Client: The target is a bacterial protein containing a group II intron maturase-specific domain. Its sequence is: MSGMLWEQKGKRLFYLQRHPSQKSMKRIRSKVRELTARSVCHEDSVAIIAKLNPVLRGWGNYFRTGNASKQFNQLDGYVWQRLRTLRVKRKGRNLRPGEAERWSREYFWSLGLHQLRGTICYPERAFFKEAA

The starting design is a 93-residue minibinder: NEEDEEEQDELLNRLLEIAFGLDPSAFPGQNFLDVDDAIYDEESPDEIIRLLKKLLENVKKLKEKYKDIEDKFDLMIEIIEELIELQERKKAQ

Predicted structure:
Amino acid sequence: MSGMLWEQKGKRLFYLQRHPSQKSMKRIRSKVRELTARSVCHEDSVAIIAKLNPVLRGWGNYFRTGNASKQFNQLDGYVWQRLRTLRVKRKGRNLRPGEAERWSREYFWSLGLHQLRGTICYPERAFFKEAA
Amino acid sequence: NEEDEEEQDELLNRLLEIAFGLDPSAFPGQNFLDVDDAIYDEESPDEIIRLLKKLLENVKKLKEKYKDIEDKFDLMIEIIEELIELQERKKAQ
């Protein structure tokens, strides 16, 4: 269905052709879910992030030149919620009031989590910013 | 069946589009992930309904706190209720 809007504006036609489909979103969420399953709740967040990043980068690189900002925001949010929930489950009874609020999006980015939203390449601006 | 699974996926995607556009405190993310995990793990319709009702209850509570975006909460409530109805249909089959 990414092609539904591809005839409205010539300039945006190629941009929209790389829009993540519903099926593509389901597939990447399933992979994220697999890497953040209950079985890994005892692992360090840094180690989990190291496994997530190649998956997020690979998926994101395909779509970053398309109109995918909304989908990137959604996936960034989904990944964040999964990582936060693992920290909450790891703490269990030792979780202090307000402690879960420490585990923000920025906290996980500081541990090296790949931020999809920040990689979006808009044709008008991104071509001039893509210096080595 | 396949039609029900596609409807389920669409409803979940619609819910995510609304929910993750909000401030994190305005959405009970853990309750949603419990539903997400239960669906992925293919738990019984009864268990998924239980978790959906828990999510629904918490969304309704947050609606009262965030009156300036009440219309977004009404949409989320409708979607969650549709997910419950879908699970009720699967249970009856």

What is the site like?

Consultant: It is a mostly helical surface where arginines and lysines surround the target's Y78 and W80. The binder meets it with two acid-rich helices and the loop between them. All structures and binding outcomes here are computed, with no measurements behind them. Each design is compared with the template, meaning the best design so far.

Client: The binder's L33, in helix 2, rests against target Q81, R82 and T85. In your view, is L33Y a gain or a loss?

Consultant: A large predicted loss. The design has no reliable pose, so new contacts are unknown. Tyrosine may be too bulky for the space leucine fills.

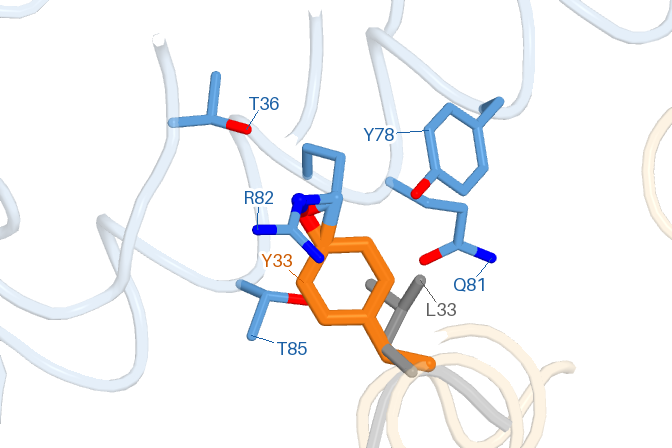
L33Y near target Y78, Q81, R82 and T85, with the old side chain gray, the new one orange and target residues blue. Each close-up shows one of several predicted models, with close polar atoms joined by dashes; the text counts only contacts that most of the models share.

Client: E10, in helix 1, only grazes target Q22. Does E10K make a better, worse or equivalent binder?

Consultant: A worse one, as modelled, and its placement is uncertain. Swapping negative charge for positive probably suits this basic surface poorly.

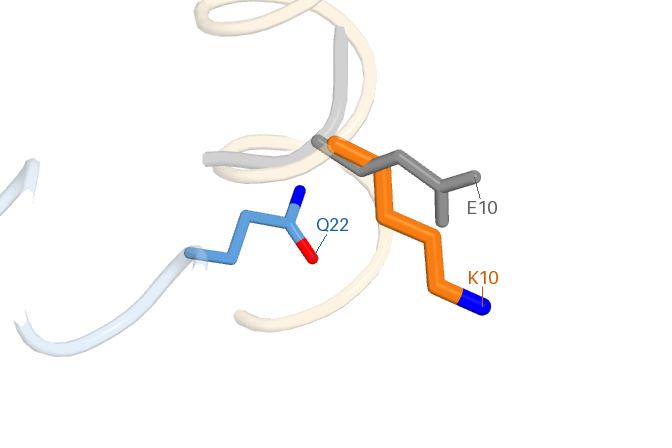
E10K laid onto the template's pose, beside target Q22.

Client: D37, in helix 2, forms a salt bridge with target R82. Should D37E be avoided?

Consultant: Yes, predicted binding drops, and no clear pose emerges. Glutamate keeps the charge but adds a carbon, which suggests that reach matters here.

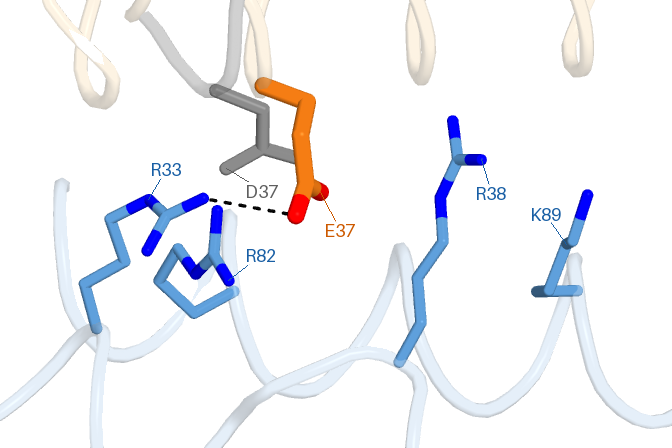
D37E with target R33, R38, R82 and K89.

Client: F20, in helix 1, lightly brushes target Q81 and R105. Would you label F20L a gain, a loss or neutral?

Consultant: Neutral in the prediction, so the template keeps F20. Leucine sits against target G77, and its backbone hydrogen-bonds to target R105. A smaller hydrophobic side chain apparently serves about as well.

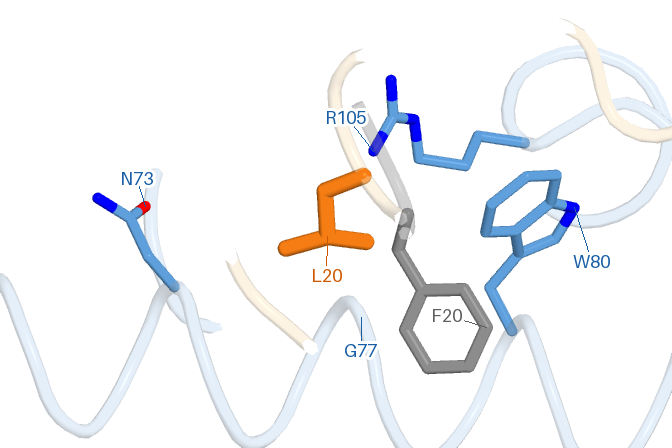
F20L with target N73, G77, W80 and R105, the old binder laid onto the new pose.

Client: D37A removes the carboxylate that pairs with target R82. Does it hold on as well as before?

Consultant: No, it is expected to hold far less well, with no dependable pose. Alanine cannot form the salt bridge, which may be why it fares worse than glutamate.

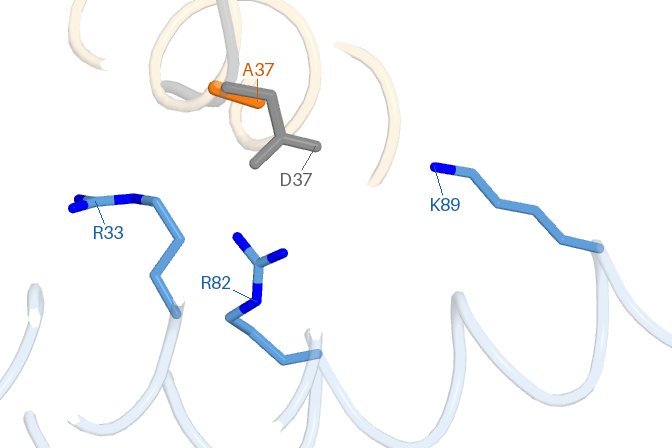
D37A laid onto the template's pose, with target R33, R82 and K89.

Client: S25, in the loop between the two helices, has no lasting target contact. Is S25E going to bind worse?

Consultant: No, it is predicted to bind better, and S25E joins the template. The contacts don't explain this: the glutamate lies near the like-charged target E101, and binder D36 loses its salt bridge to target R82. General attraction to a basic surface is one possibility.

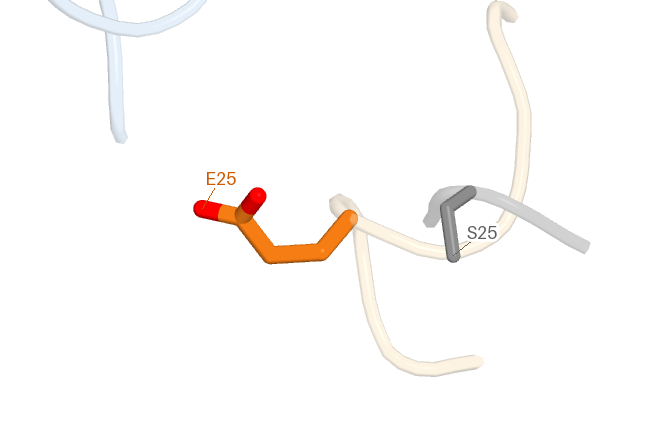
S25E, with no target residue close enough to be drawn.

Client: In this template, E17 in helix 1 leans on target K70. Is E17K a gain or a loss?

Consultant: A predicted loss. The lysine only skims target Q74, and binder F20 loses a backbone hydrogen bond to target R105. Repulsion from the target's K70 is a plausible cause.

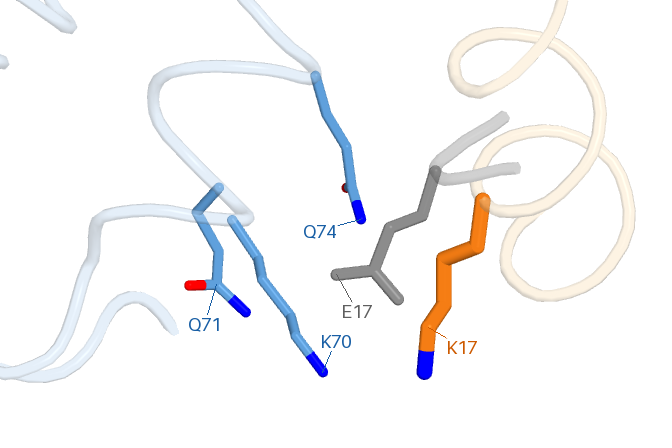
E17K with target K70, Q71 and Q74.

Client: The template's F20 lies against target G77, Y78 and Q81, besides making that backbone bond. Is F20W better, worse or equivalent?

Consultant: Worse, as computed. Tryptophan contacts target G77 and R105, and binder E5, E17 and D34 gain salt bridges to target K26, K70 and R38, respectively. But binder L16 comes away from target R29 and Q74, and binder L33 from target Y78. The larger ring may disturb packing that the new charge pairs cannot replace.

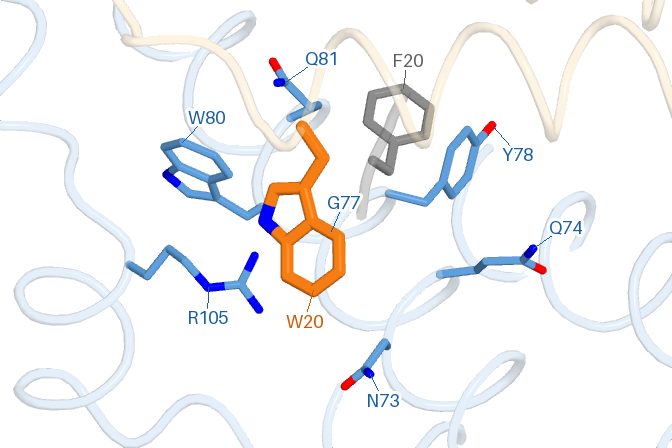
F20W with target Q74, G77, Y78, W80, Q81 and R105.

Client: D41, in helix 2, makes a salt bridge to target R33. Should D41W be avoided?

Consultant: Yes, modelled binding falls. Tryptophan finds no steady partner. Binder D36 regains its bridge to target R82, but binder D37 loses one to target R33, binder L16 leaves target Q74, and the backbone bond from binder F20 goes. An acid seems better suited to these arginines.

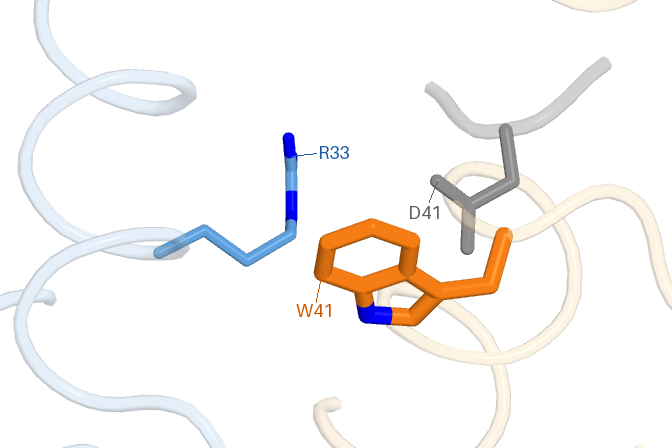
D41W beside target R33.

Client: The template's D37 bridges to both target R33 and R82. Is D37I a gain, a loss or neutral?

Consultant: A large computed loss, without a trustworthy pose. Like alanine, isoleucine removes the charge, and hydrophobic bulk appears to be no substitute.

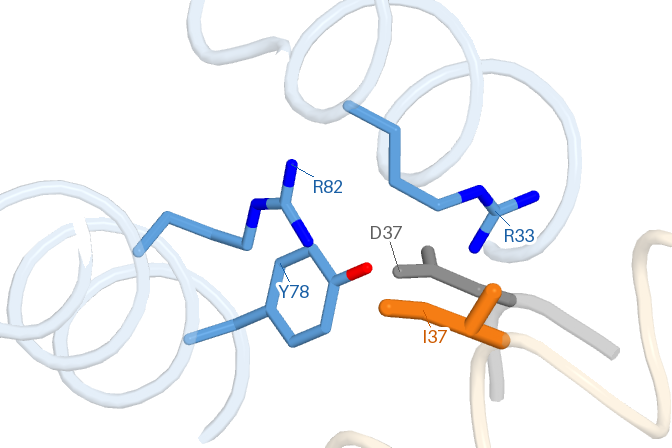
D37I with target R33, Y78 and R82.

Client: With S25E in place, L33 nestles against target Y78, Q81 and R82. Does L33Y hold on as well as this template?

Consultant: No, its predicted hold is far weaker, and again its placement is unresolved. The same result in both backgrounds suggests a local problem of fit.

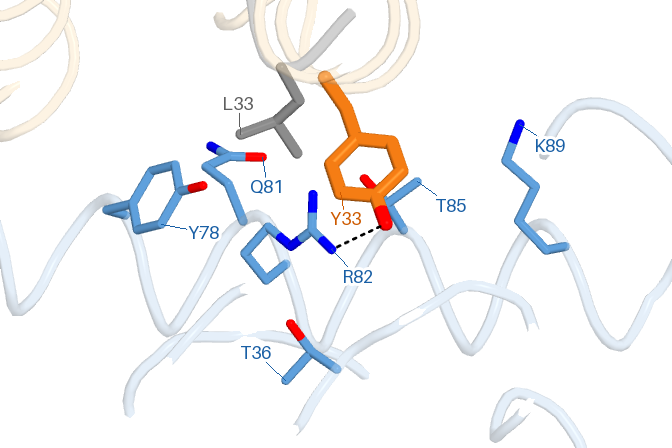
L33Y with target Y78, Q81, R82, T85 and K89.

Client: E10 now rests on target Q22 and shares a backbone hydrogen bond with it. Is E10N going to bind worse?

Consultant: Yes, worse in the prediction. Asparagine still touches target Q22 but lacks the hydrogen bond, and binder F20 loses its bond to target R105. Both lysine and asparagine remove the negative charge, so that charge may be useful even without a salt bridge.

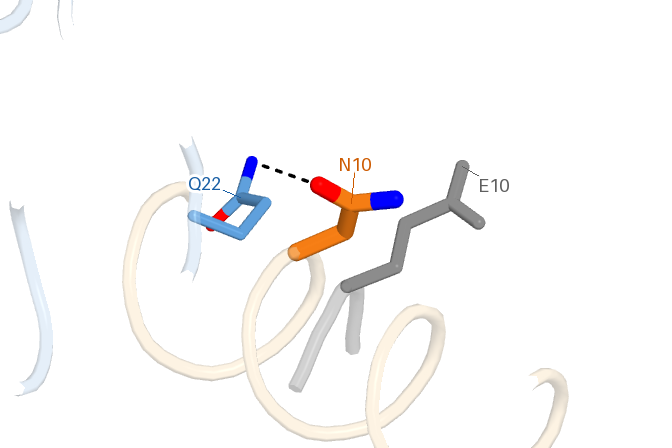
E10N beside target Q22.

Client: L33Q puts a polar side chain where leucine meets target Y78, Q81 and R82. Gain or loss?

Consultant: A large modelled loss. The pose shifts, with glutamine touching target R82 and T85 and hydrogen-bonding to the latter. Binder L16 loses target R29, and binder F20 loses target Y78. The hydrogen bond seemingly cannot repay the lost hydrophobic fit.

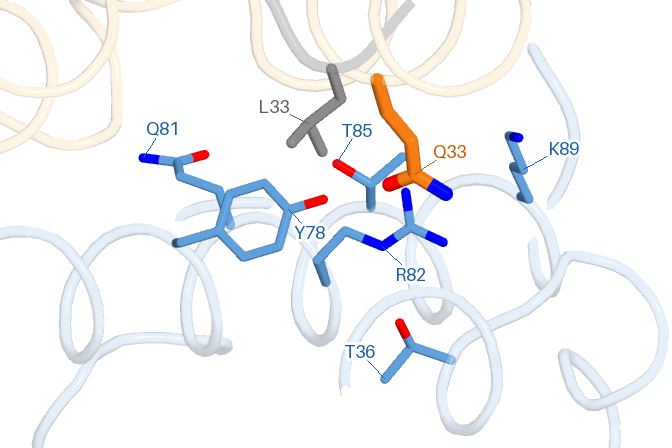
L33Q with target Y78, Q81, R82 and T85.

Client: L33A trims that same leucine, next to target Y78, Q81 and R82, down to a methyl group. Better, worse or equivalent?

Consultant: Far worse, by prediction. Alanine touches only target T85, and binder Y40 loses contact with target S30. Taken with tyrosine and glutamine, this suggests that both leucine's size and its nonpolar character matter.

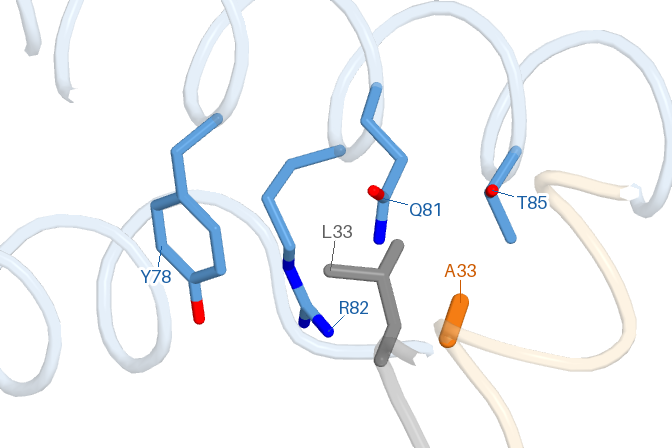
L33A with target Y78, Q81, R82 and T85.

Client: Back to E17, which lies against target K70. Should E17P be avoided?

Consultant: Yes, expected binding drops sharply. Proline contacts target Q74 instead, and binder Y40 parts from target S30. It removes the acid, as lysine does, and its lack of a backbone amide hydrogen probably strains helix 1 too.

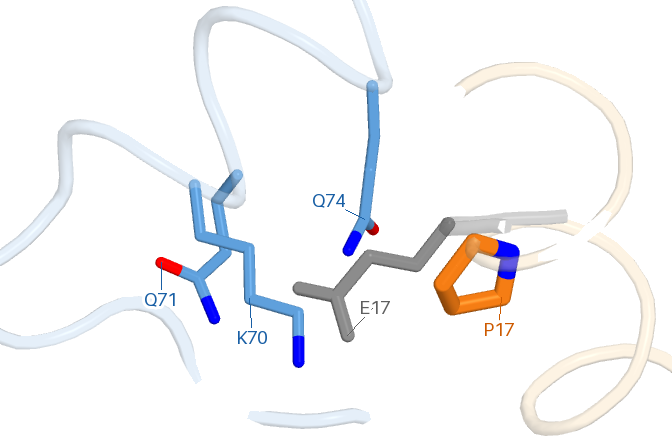
E17P with target K70, Q71 and Q74.

Client: D36, in helix 2, sits against target Y78 and hydrogen-bonds to it. How would you label D36E: gain, loss or neutral?

Consultant: A large predicted gain, and the mutation enters the template. Glutamate keeps both interactions with target Y78, touches target R33 and forms a salt bridge with target R82. The pose shifts: binder N13 meets target K26, while binder E17 bridges to target R29 and hydrogen-bonds to target Q74.

In exchange, binder L16 leaves target Q74, binder F20 loses its bond to target R105, and binder D37 loses its bridge to target R33. The extra carbon probably lets one acid reach both tyrosine and arginine, though the new pose may contribute as well.

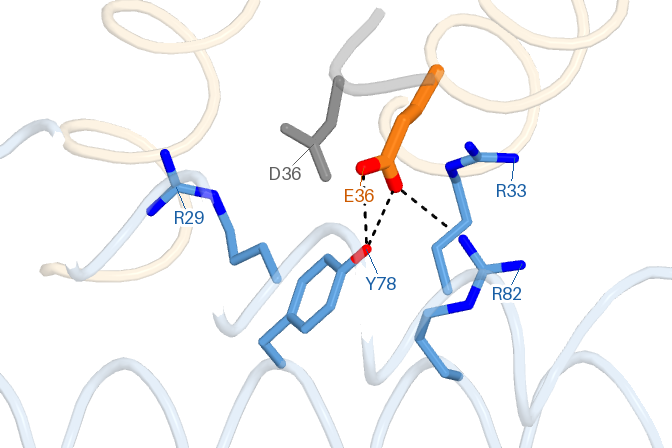
D36E with target R29, R33, Y78 and R82.

Client: Which design is best overall?

Consultant: S25E/D36E, which has a confidently modelled interface and is predicted to bind far better than the start. Its sequence is: NEEDEEEQDELLNRLLEIAFGLDPEAFPGQNFLDVEDAIYDEESPDEIIRLLKKLLENVKKLKEKYKDIEDKFDLMIEIIEELIELQERKKAQ

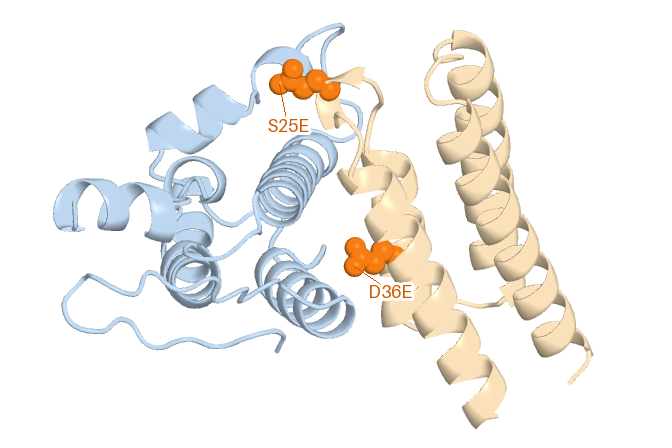
The whole final complex, with the target pale blue, the binder pale orange and the S25E/D36E side chains as orange spheres.

Client: So what does this target want from a binder?

Consultant: The predictions favor a hydrophobic center surrounded by acids. At the center, binder L33 and F20 cover target Y78 and Q81. Position 33 favors leucine over every replacement tried. Position 20 accepts phenylalanine or, in the starting background, leucine.

Beside them, the acids that share target R82 each have a favored length: glutamate at binder position 36 and aspartate at 37. Glutamate is also favored at binder positions 10, 17 and 25, and aspartate at 41. In the final pose, binder E25 rests on target W80 and pairs with target R105, while binder D41 pairs with target R38. Other contacts, such as binder P24 on target W80 and binder Y40 on target R33, are untested by mutation.

The predictions argue against removing or reversing those negative charges, putting tryptophan at 20 or 41, placing proline at 17, and making position 33 larger, smaller or polar.